# Tuning a nanobody against NusB

The target is the transcription antitermination protein NusB from Blochmanniella floridana: MKSITRRFARLCALQALYAWQLSKNDYTMISNYVIKIQNIQNFNISYFLTLYIGVIHTIKELNTLMIPYLSRGLKAIDYIEYSVLLIALFELTQCCDVPYKVVINEAIELAKIFGSEKSHKFINGVLDKIITEKLYKG

The starting binder is a nanobody of 114 residues: QVQLVESGGGLVQAGGSLRLSCAASGSISSEDFMGWYRQAPGKQRELVAAILIRSFIVYADSVKGRFTLSRDNAKNTVYLQMNSLKPEDTAVYYCNVVVNEEYWGQGTQVTVSS

Predicted structure:
């Protein structure tokens, strides 16, 4: 089912973005490694590559979008929380076939798995503000 | 199963142009990743250009403005037009297509002489 394989792709994209931020390795090397070690039966590799490569190539635009809605600024954000927001905002702005309620739900789930105890509340709050502002503007 | 046929490589002088082709057989949709990677001697394989799902195209910084990626949907073929070639572009170029799993071409050599 498309939704199950995309959920795993989001999980892989988060791990790859986190590793990219920490290691300063070339992003191509990281994506090759992630694909190599994963079980391909439930892995939507094309969606993973779209999220991972897409975020990296649009990161300036995504940062510009999120910064006004971060009360503590970009430098204070945890790497996991940042990566979750990057994926969610990429899906909201570039992947038009994903309903915004699905984007929020998936972001909250990633935050629960990989973030701190309160990360999912932070993510939900930021995304809710961004979506509310975008809906009034569009 | 997807089979990939790469063509268009060769030897060219600096400043010249080449057009790489990657024709995919089998069922390919516009929701499938298609792209080009390259590997120079002693270097890691790197992404050159890709068509992500929804036809979003990305380029490596080192090739922006010189290389153009395009697709012929009727022929399931991806083209990489390489202009203003430099010796640094010398590498084996690999076509990559992802349908349920990854498929790679055998590689085509591009050599740019000074």
């Amino acid at each position: 089912m498309k939704s199950i394989t995309r959920r795993f792709a989001r999980l892989c994209a988060l791990q790859a973005l986190y590793a990219w931020q920490l290691s300063k390795n070339d992003y191509t090397m990281i994506s090759n490694y992630v694909i190599k070690i994963q079980n391909i039966q439930n892995f939507n590799i094309s969606y993973f590559l779209t999220l991972y490569i897409g975020v990296i190539h649009t990161i300036k635009e995504l940062n510009t979008l999120m910064i006004p809605y971060l009360s503590r600024g970009l430098k204070a954000i945890d790497y996991i929380e940042y990566s979750v927001l990057l994926i969610a905002l990429f899906e909201l702005t570039q992947c038009c076939d994903v309903p915004y309620k699905v984007v929020i739900n998936e972001a909250i789930e990633l935050a629960k798995i990989f973030g701190s105890e309160k990360s999912h509340k932070f993510i939900n709050g930021v995304l809710d503000k961004i979506i509310t502002e975008k809906l009034y503007k569009g | 199963q997807v089979q990939l046929v790469e063509s268009g490589g060769g030897l060219v002088q600096a400043g010249g142009s080449l057009r790489l082709s990657c024709a995919a057989s089998g069922s390919i949709s516009s929701e499938d990743f298609m792209g080009w990677y390259r590997q120079a001697p002693g270097k890691q394989r790197e992404l050159v250009a890709a068509i992500l799902i929804r036809s979003f195209i990305v380029y490596a910084d080192s090739v922006k403005g010189r290389f153009t990626l395009s697709r012929d949907n009727a022929k399931n073929t991806v083209y990489l037009q390489m202009n203003s070639l430099k010796p640094e572009d010398t590498a084996v170029y690999y076509c990559n297509v992802v349908v349920n799993e990854e498929y790679w071409g055998q590689g085509t050599q591009v050599t740019v002489s000074s």

The site is a largely helical face of NusB. At its center, the target's Ile45, Ser46, Leu49, Thr50 and Ile53 offer a mix of hydrocarbon and hydroxyl groups to the nanobody's three binding loops, CDR1, CDR2 and CDR3. CDR2 also reaches the target's His57 and Asp97, while the framework rests against its Thr28 and Met29.

Nothing here is measured in a lab: every structure and every effect is a computational prediction. Each design is compared with the parent sequence, meaning the best one so far. Numbering runs sequentially along each chain and follows no antibody scheme.

## 1. F33W+V58M+Y59F

F33W+V58M+Y59F is predicted to be strongly deleterious. In the parent sequence, Phe33 of CDR1 lies against the target's Ser46, Leu49 and Ile53. In CDR2, Val58 touches the target's His57 and Tyr59 makes a backbone hydrogen bond to it.

The variant cannot be placed reliably on NusB, so there are no new contacts to compare. Two side chains grow and one loses a hydroxyl. Crowding is plausible, but no single substitution can be blamed, and none is kept.

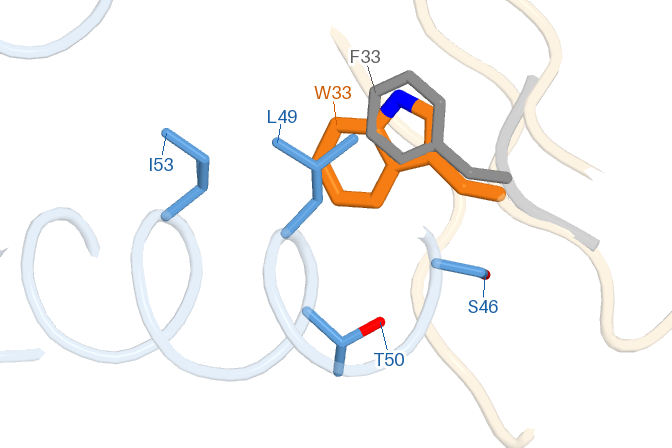
F33W beside the target's Ser46, Leu49, Thr50 and Ile53, with the old side chain in gray, the new one in orange and target residues in blue. Only one of the repeated predictions is pictured each time, with dashes for its possible hydrogen bonds; the description keeps to bonds found in a majority of the models.

## 2. I53V

I53V comes out ahead in the prediction. The binder's Ile53, in CDR2, sits against the target's Tyr47 and Thr50, with a backbone hydrogen bond to Thr50. Valine keeps both interactions with Thr50 and trades Tyr47 for Ser46. The framework's Leu47 also gains a contact with the target's Tyr27.

Valine has the same branched shape with one carbon fewer, which may let the loop settle more comfortably on the helix. This design becomes the parent sequence.

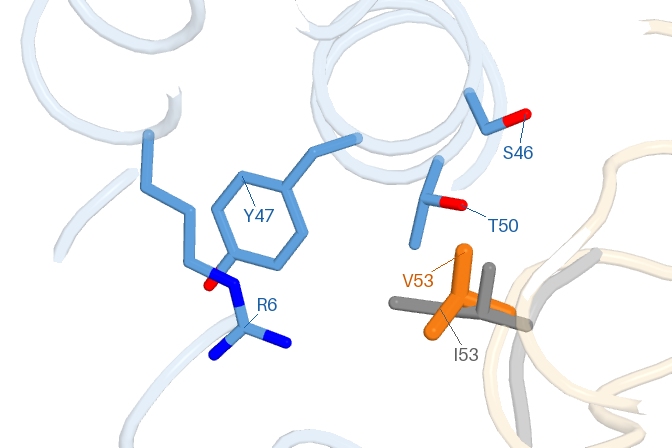
I53V with the target's Arg6, Ser46, Tyr47 and Thr50.

## 3. V99Q+N100D+E102Q

The predicted effect of V99Q+N100D+E102Q, all in CDR3, is positive. Position 99 has no persistent contact with NusB as either valine or glutamine. Asn100 only grazes the target's Ile45, and Asp100 makes no lasting contact. Gln102 rests on the target's Ile35, just as Glu102 does.

These contacts do not explain the gain. A neutral amide may be a better neighbor for isoleucine than a charged carboxylate, but that substitution is not tested alone. All three are carried forward.

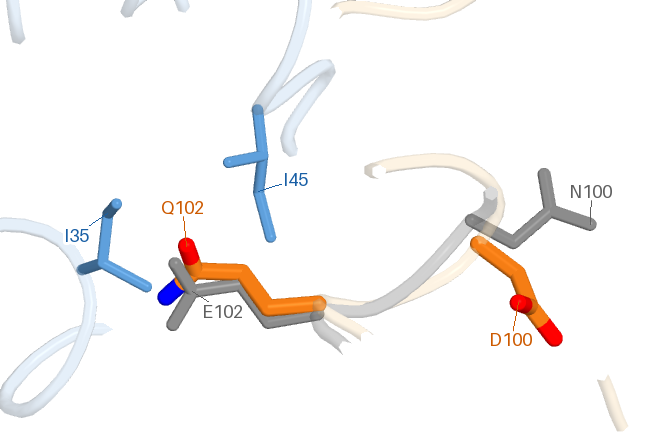
E102Q and N100D with the target's Ile35 and Ile45.

## 4. V98A

V98A is predicted to be neutral. Val98, in CDR3, contacts the target's Ile45 and Ser46 and makes a backbone hydrogen bond to Ser46. Alanine keeps only the Ile45 contact, but the binder's Gln99 now forms backbone-to-backbone hydrogen bonds with both target residues, and its Glu31 gains a backbone hydrogen bond to Ser46. Meanwhile, CDR2 loses contacts with the target's Ile53 and Ser46.

The smaller side chain seems to let the main chains meet, exchanging packing for hydrogen bonds with no net gain. The parent sequence keeps Val98.

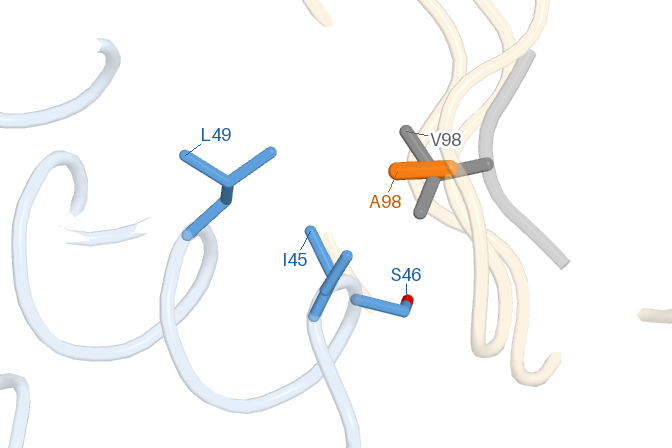
V98A with the target's Ile45, Ser46 and Leu49.

## 5. F33M+R54T

F33M+R54T comes out about level in the prediction. Of the target residues that Phe33 touches, methionine retains only Leu49. In CDR2, Arg54 gives up a salt bridge with the target's Asp97, and threonine lies against the target's Gln94 and Cys95 instead. The binder's Glu31 gains a backbone hydrogen bond to the target's Ser46, while its Val98 loses one and picks up the target's Leu49.

The salt bridge therefore looks dispensable, although the two substitutions could be offsetting each other. Neither is kept.

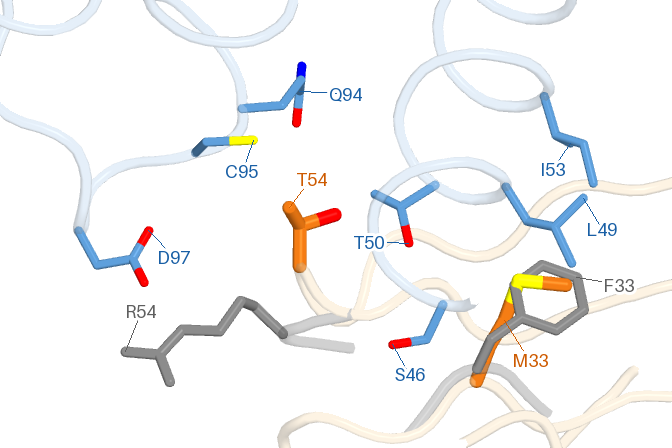
F33M and R54T with target residues including Ser46, Leu49, Gln94, Cys95 and Asp97.

## 6. F33L+V98Y+Q102Y

F33L+V98Y+Q102Y is expected to hurt badly. In the parent sequence, Phe33 and Val98 both meet the target's Ser46, and Gln102 touches its Ile35. The variant yields no trustworthy binding pose.

Tyrosine is far bulkier than valine, and position 98 lies close enough to NusB for backbone hydrogen bonding, so a ring may simply not fit. That is only an inference, since the other two substitutions could contribute. The parent sequence stands.

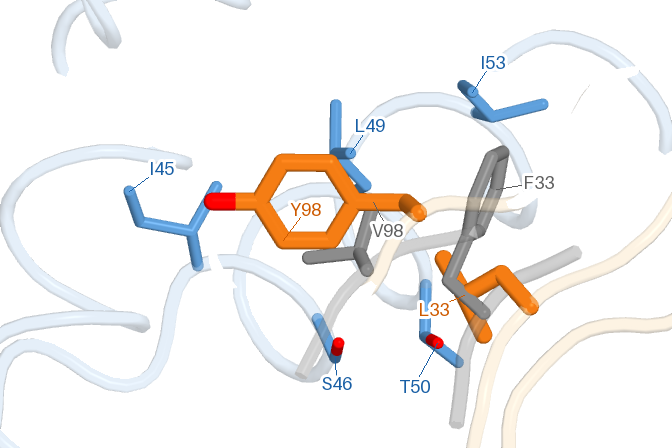
F33L and V98Y with the target's Ile45, Ser46, Leu49, Thr50 and Ile53.

## 7. E31D+V53L+Q102A

E31D+V53L+Q102A falls far behind in the prediction. Glu31, in CDR1, forms salt bridges with the target's Lys2 and Arg6, though it also sits near the like-charged target residue Asp97. The binder's Val53 rests on the target's Ser46 and Thr50, and its Gln102 on the target's Ile35.

Aspartate shortens the reach of the charge, leucine moves the branch point outward, and alanine removes most of a side chain. With no dependable model of this complex, their effects cannot be separated. The design is set aside.

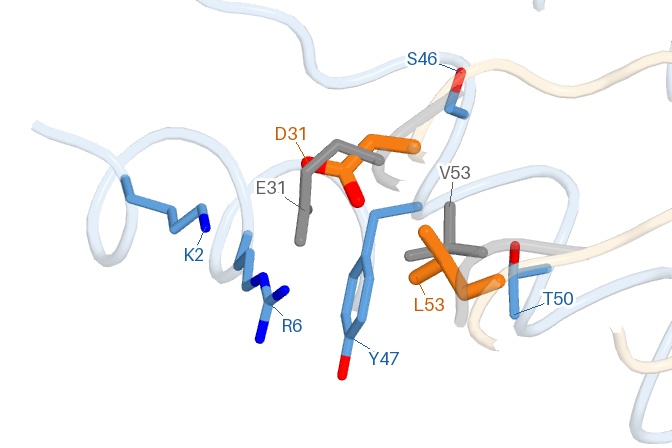
V53L and E31D with the target's Lys2, Arg6, Ser46, Tyr47 and Thr50.

## 8. L52D+V53A+R54K

For L52D+V53A+R54K, the predicted effect is strongly negative, and the binder's position becomes uncertain. In the parent sequence, these CDR2 neighbors all touch NusB: Leu52 meets the target's Thr50 and Ile53, Val53 its Ser46 and Thr50, and Arg54 its Asp97.

Lysine preserves the positive charge, but the other two substitutions strip hydrocarbon from the interface. Placing a carboxylate against a largely nonpolar patch is a likely cost, because it must shed water without a compensating partner. Nothing is carried forward.

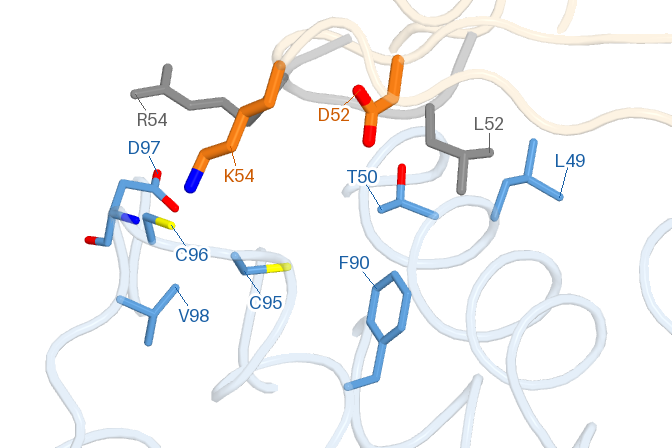
R54K and L52D laid onto the parent's pose, with target residues including Leu49, Thr50, Phe90 and Asp97.

## 9. E31D+F56L+V98A

E31D+F56L+V98A is predicted to be strongly beneficial. In CDR2, Phe56 touches the target's Thr58 and Gln94, whereas leucine touches Phe90 and Gln94, gaining an aromatic partner well suited to its hydrocarbon side chain. Ala98 retains valine's contacts with the target's Ile45 and Ser46. The binder's Gln99 again bonds to the backbone of both, and its Gln102 reaches Ile45.

There are losses too. Asp31 lacks glutamate's salt bridges and remains near the target's Asp97. The binder's Arg54 leaves Asp97, and its Val53 loses the Ser46 contact and the hydrogen bond to Thr50.

Since V98A alone is neutral, the gain presumably involves the other substitutions or their combination with it. All three enter the parent sequence.

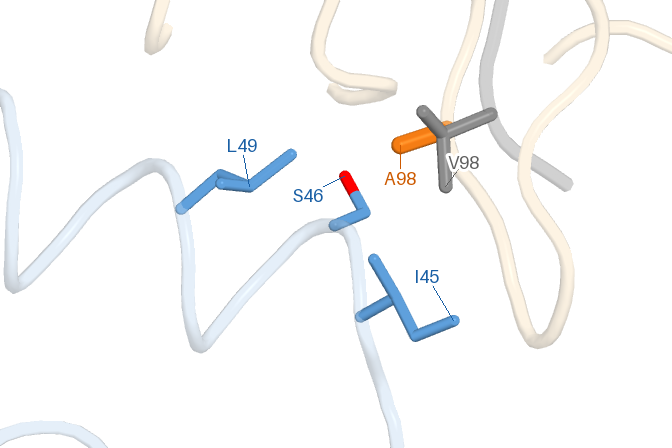
V98A with the target's Ile45, Ser46 and Leu49.

## 10. R54G+S55G

R54G+S55G is expected to help. Neither of these CDR2 positions holds a stable contact with NusB, before or after the change. The differences appear elsewhere: the binder's Asp31 gains a salt bridge with the target's Lys2 and a backbone hydrogen bond to its Ser46, and the binder's Val53 regains Ser46. The framework's Leu47 loses the target's Tyr27.

Glycine allows backbone angles that other residues resist, so the pair may relax the loop and let its neighbors seat better. Both glycines are carried forward.

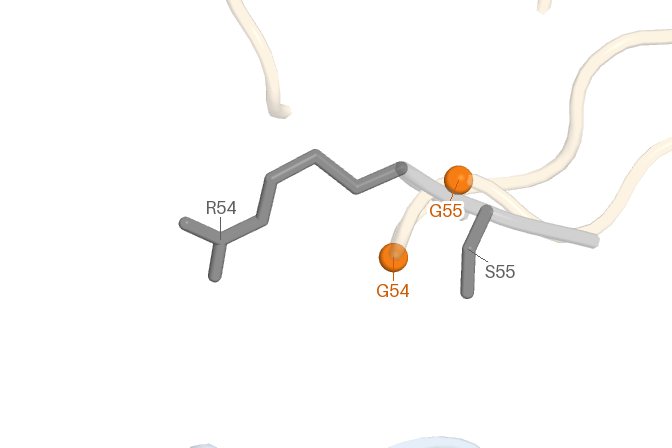
R54G and S55G, with no target residue close enough to be drawn.

## 11. D31N+F33I+L56V

D31N+F33I+L56V comes out behind in the prediction. Asn31 keeps the backbone hydrogen bond to the target's Ser46 but, being uncharged, loses the salt bridge with its Lys2. Ile33 still touches the target's Ser46 and Leu49 but misses its Ile53, and Val56 keeps the target's Gln94 but misses Phe90.

The framework gains the target's His57 while losing its Thr28 and Ile53, and the binder's Gln99 loses its bond to the target's Ile45. Each substitution gives up an interaction, so the cost may be shared. The parent sequence is unchanged.

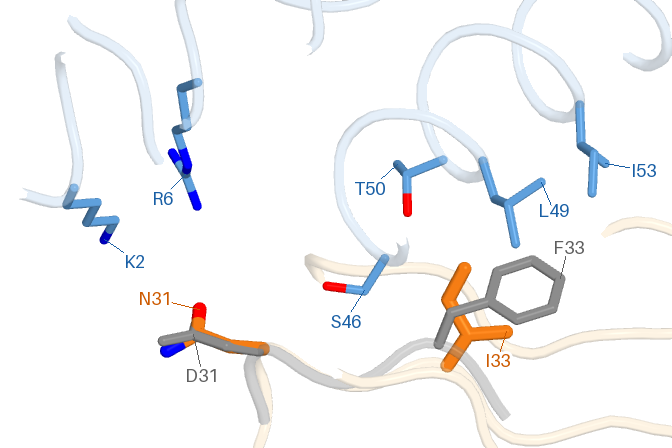
F33I and D31N with the target's Lys2, Arg6, Ser46, Leu49, Thr50 and Ile53.

## 12. V53Y+Y59M+D100L

V53Y+Y59M+D100L is predicted to be deleterious. Tyr53 keeps valine's interactions with the target's Thr50, swaps Ser46 for Tyr47, and hydrogen bonds to the target's Arg6 and Asp97. Met59 preserves the backbone hydrogen bond to the target's His57. Leu100 settles on the target's Thr5 and Asn44, whereas aspartate only brushes its Phe43 and Ile45.

Despite these additions, the binder's Asp31 loses its salt bridge with the target's Lys2. The tyrosine may disturb that charged corner, though the contacts do not settle the cause. None of the three is kept.

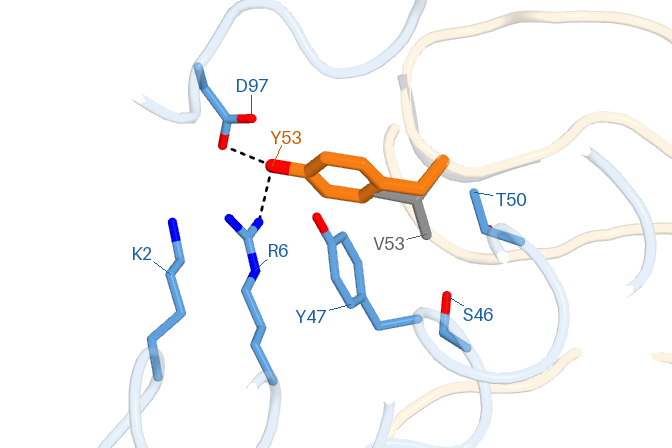
V53Y with the target's Lys2, Arg6, Ser46, Tyr47, Thr50 and Asp97.

## 13. L52V+D100E+E101K

The predicted effect of L52V+D100E+E101K is negative. Val52 touches the target's Thr50, as leucine does. In CDR3, the longer Glu100 skims more of NusB, adding Thr5, Gln41 and Asn42, while position 101 only grazes the target's Ile45 with either charge.

The contacts offer no clear explanation. Valine may fill its space less well, or the charge reversal may be unfavorable. The parent sequence stays.

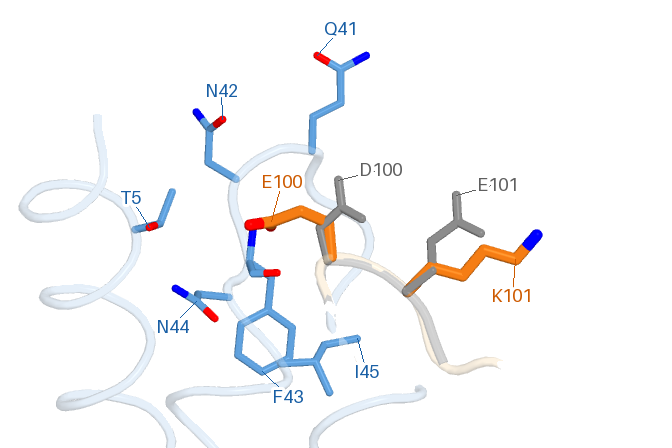
D100E and E101K with the target's Thr5, Gln41, Asn42, Phe43, Asn44 and Ile45.

## 14. F33W+D100E+E101G

F33W+D100E+E101G is expected to hurt. Trp33 keeps phenylalanine's contacts with the target's Ser46, Leu49 and Ile53 and adds Thr50, but the framework's Leu47 loses its hold on the target's Ile53. Glu100 and Gly101 make only glancing contact, like the residues they replace.

Tryptophan can thus be accommodated, though perhaps at a neighbor's expense. The CDR3 substitutions could also be responsible, and this design shares D100E with the previous one. It is not adopted.

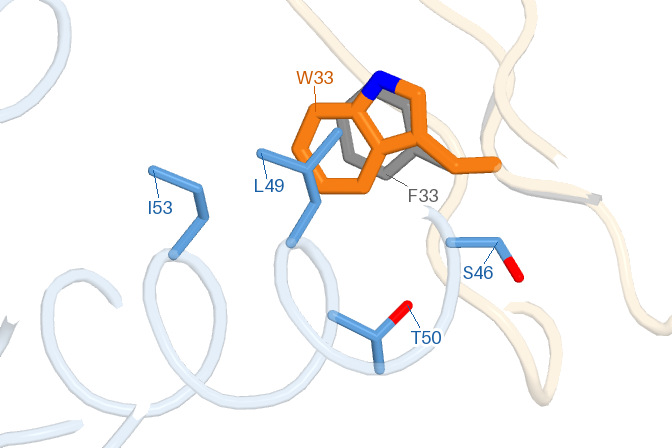
F33W with the target's Ser46, Leu49, Thr50 and Ile53.

## 15. L52F

L52F comes out far behind in the prediction. Leu52 touches only the target's Thr50, while phenylalanine also reaches its Ile53, Gly54 and Phe90. The binder's Val53 gains the target's Tyr47 as well. However, the framework's Leu47 loses the target's Ile53, and the binder's Tyr59 loses its backbone hydrogen bond to the target's His57.

Here the cost belongs to one substitution. The ring probably acts as a wedge, making contacts of its own while lifting nearby parts of the binder away. Leu52 stays.

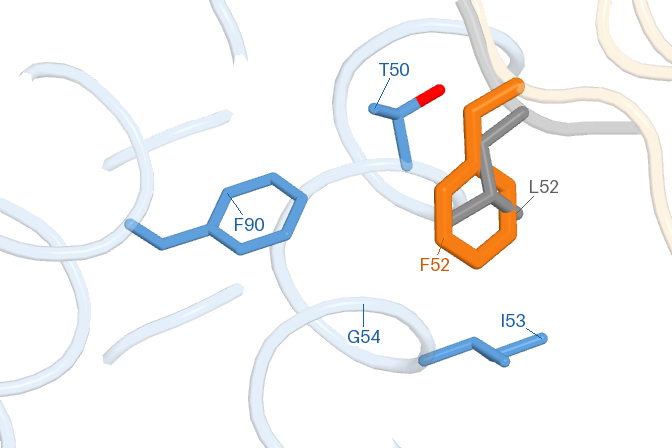
L52F with the target's Thr50, Ile53, Gly54 and Phe90.

## What NusB wants from a binder

The best sequence overall is design 10: QVQLVESGGGLVQAGGSLRLSCAASGSISSDDFMGWYRQAPGKQRELVAAILVGGLIVYADSVKGRFTLSRDNAKNTVYLQMNSLKPEDTAVYYCNVAQDEQYWGQGTQVTVSS

It carries E31D+I53V+R54G+S55G+F56L+V98A+V99Q+N100D+E102Q. It comes out far ahead of the starting nanobody, with a confidently predicted interface.

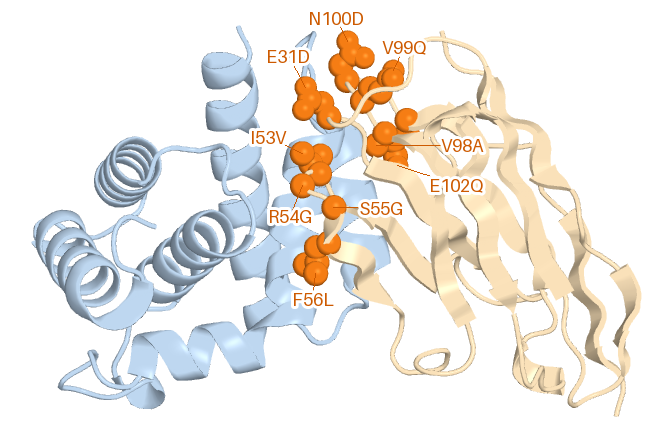
The whole final complex, with the target in pale blue, the binder in pale orange and side chains that differ from the start as orange spheres.

The predictions favor closely fitted hydrophobic side chains along the target's Ser46 to Ile53 stretch. On the binder, that means leucine at 52, valine at 53 and phenylalanine at 33, where methionine also appears tolerable. Leucine at 56 reaches the target's Phe90 and Gln94. The binder's Tyr37, Gln44 and Leu47 support the interface from the framework, and its Val58 and Tyr59 hold the target's His57.

In CDR3, the favored arrangement has a small alanine at 98 and glutamine at 102 against the target's Ile45, with the backbone of residue 99 bonded to the target's Ile45 and Ser46. An acidic residue at 31 can pair with the target's Lys2, and glycines at 54 and 55 suit the CDR2 loop. A salt bridge to the target's Asp97 appears unnecessary. Most of these preferences come from combined substitutions, so they are best read as a set.

The clearest thing to avoid is a phenylalanine ring at binder position 52. Designs with a charge there, or with larger side chains at 33, 53 or 98, also fare worse in the predictions, though always alongside other changes. On this surface, extra contacts count for little when they displace the packing and backbone hydrogen bonds already in place.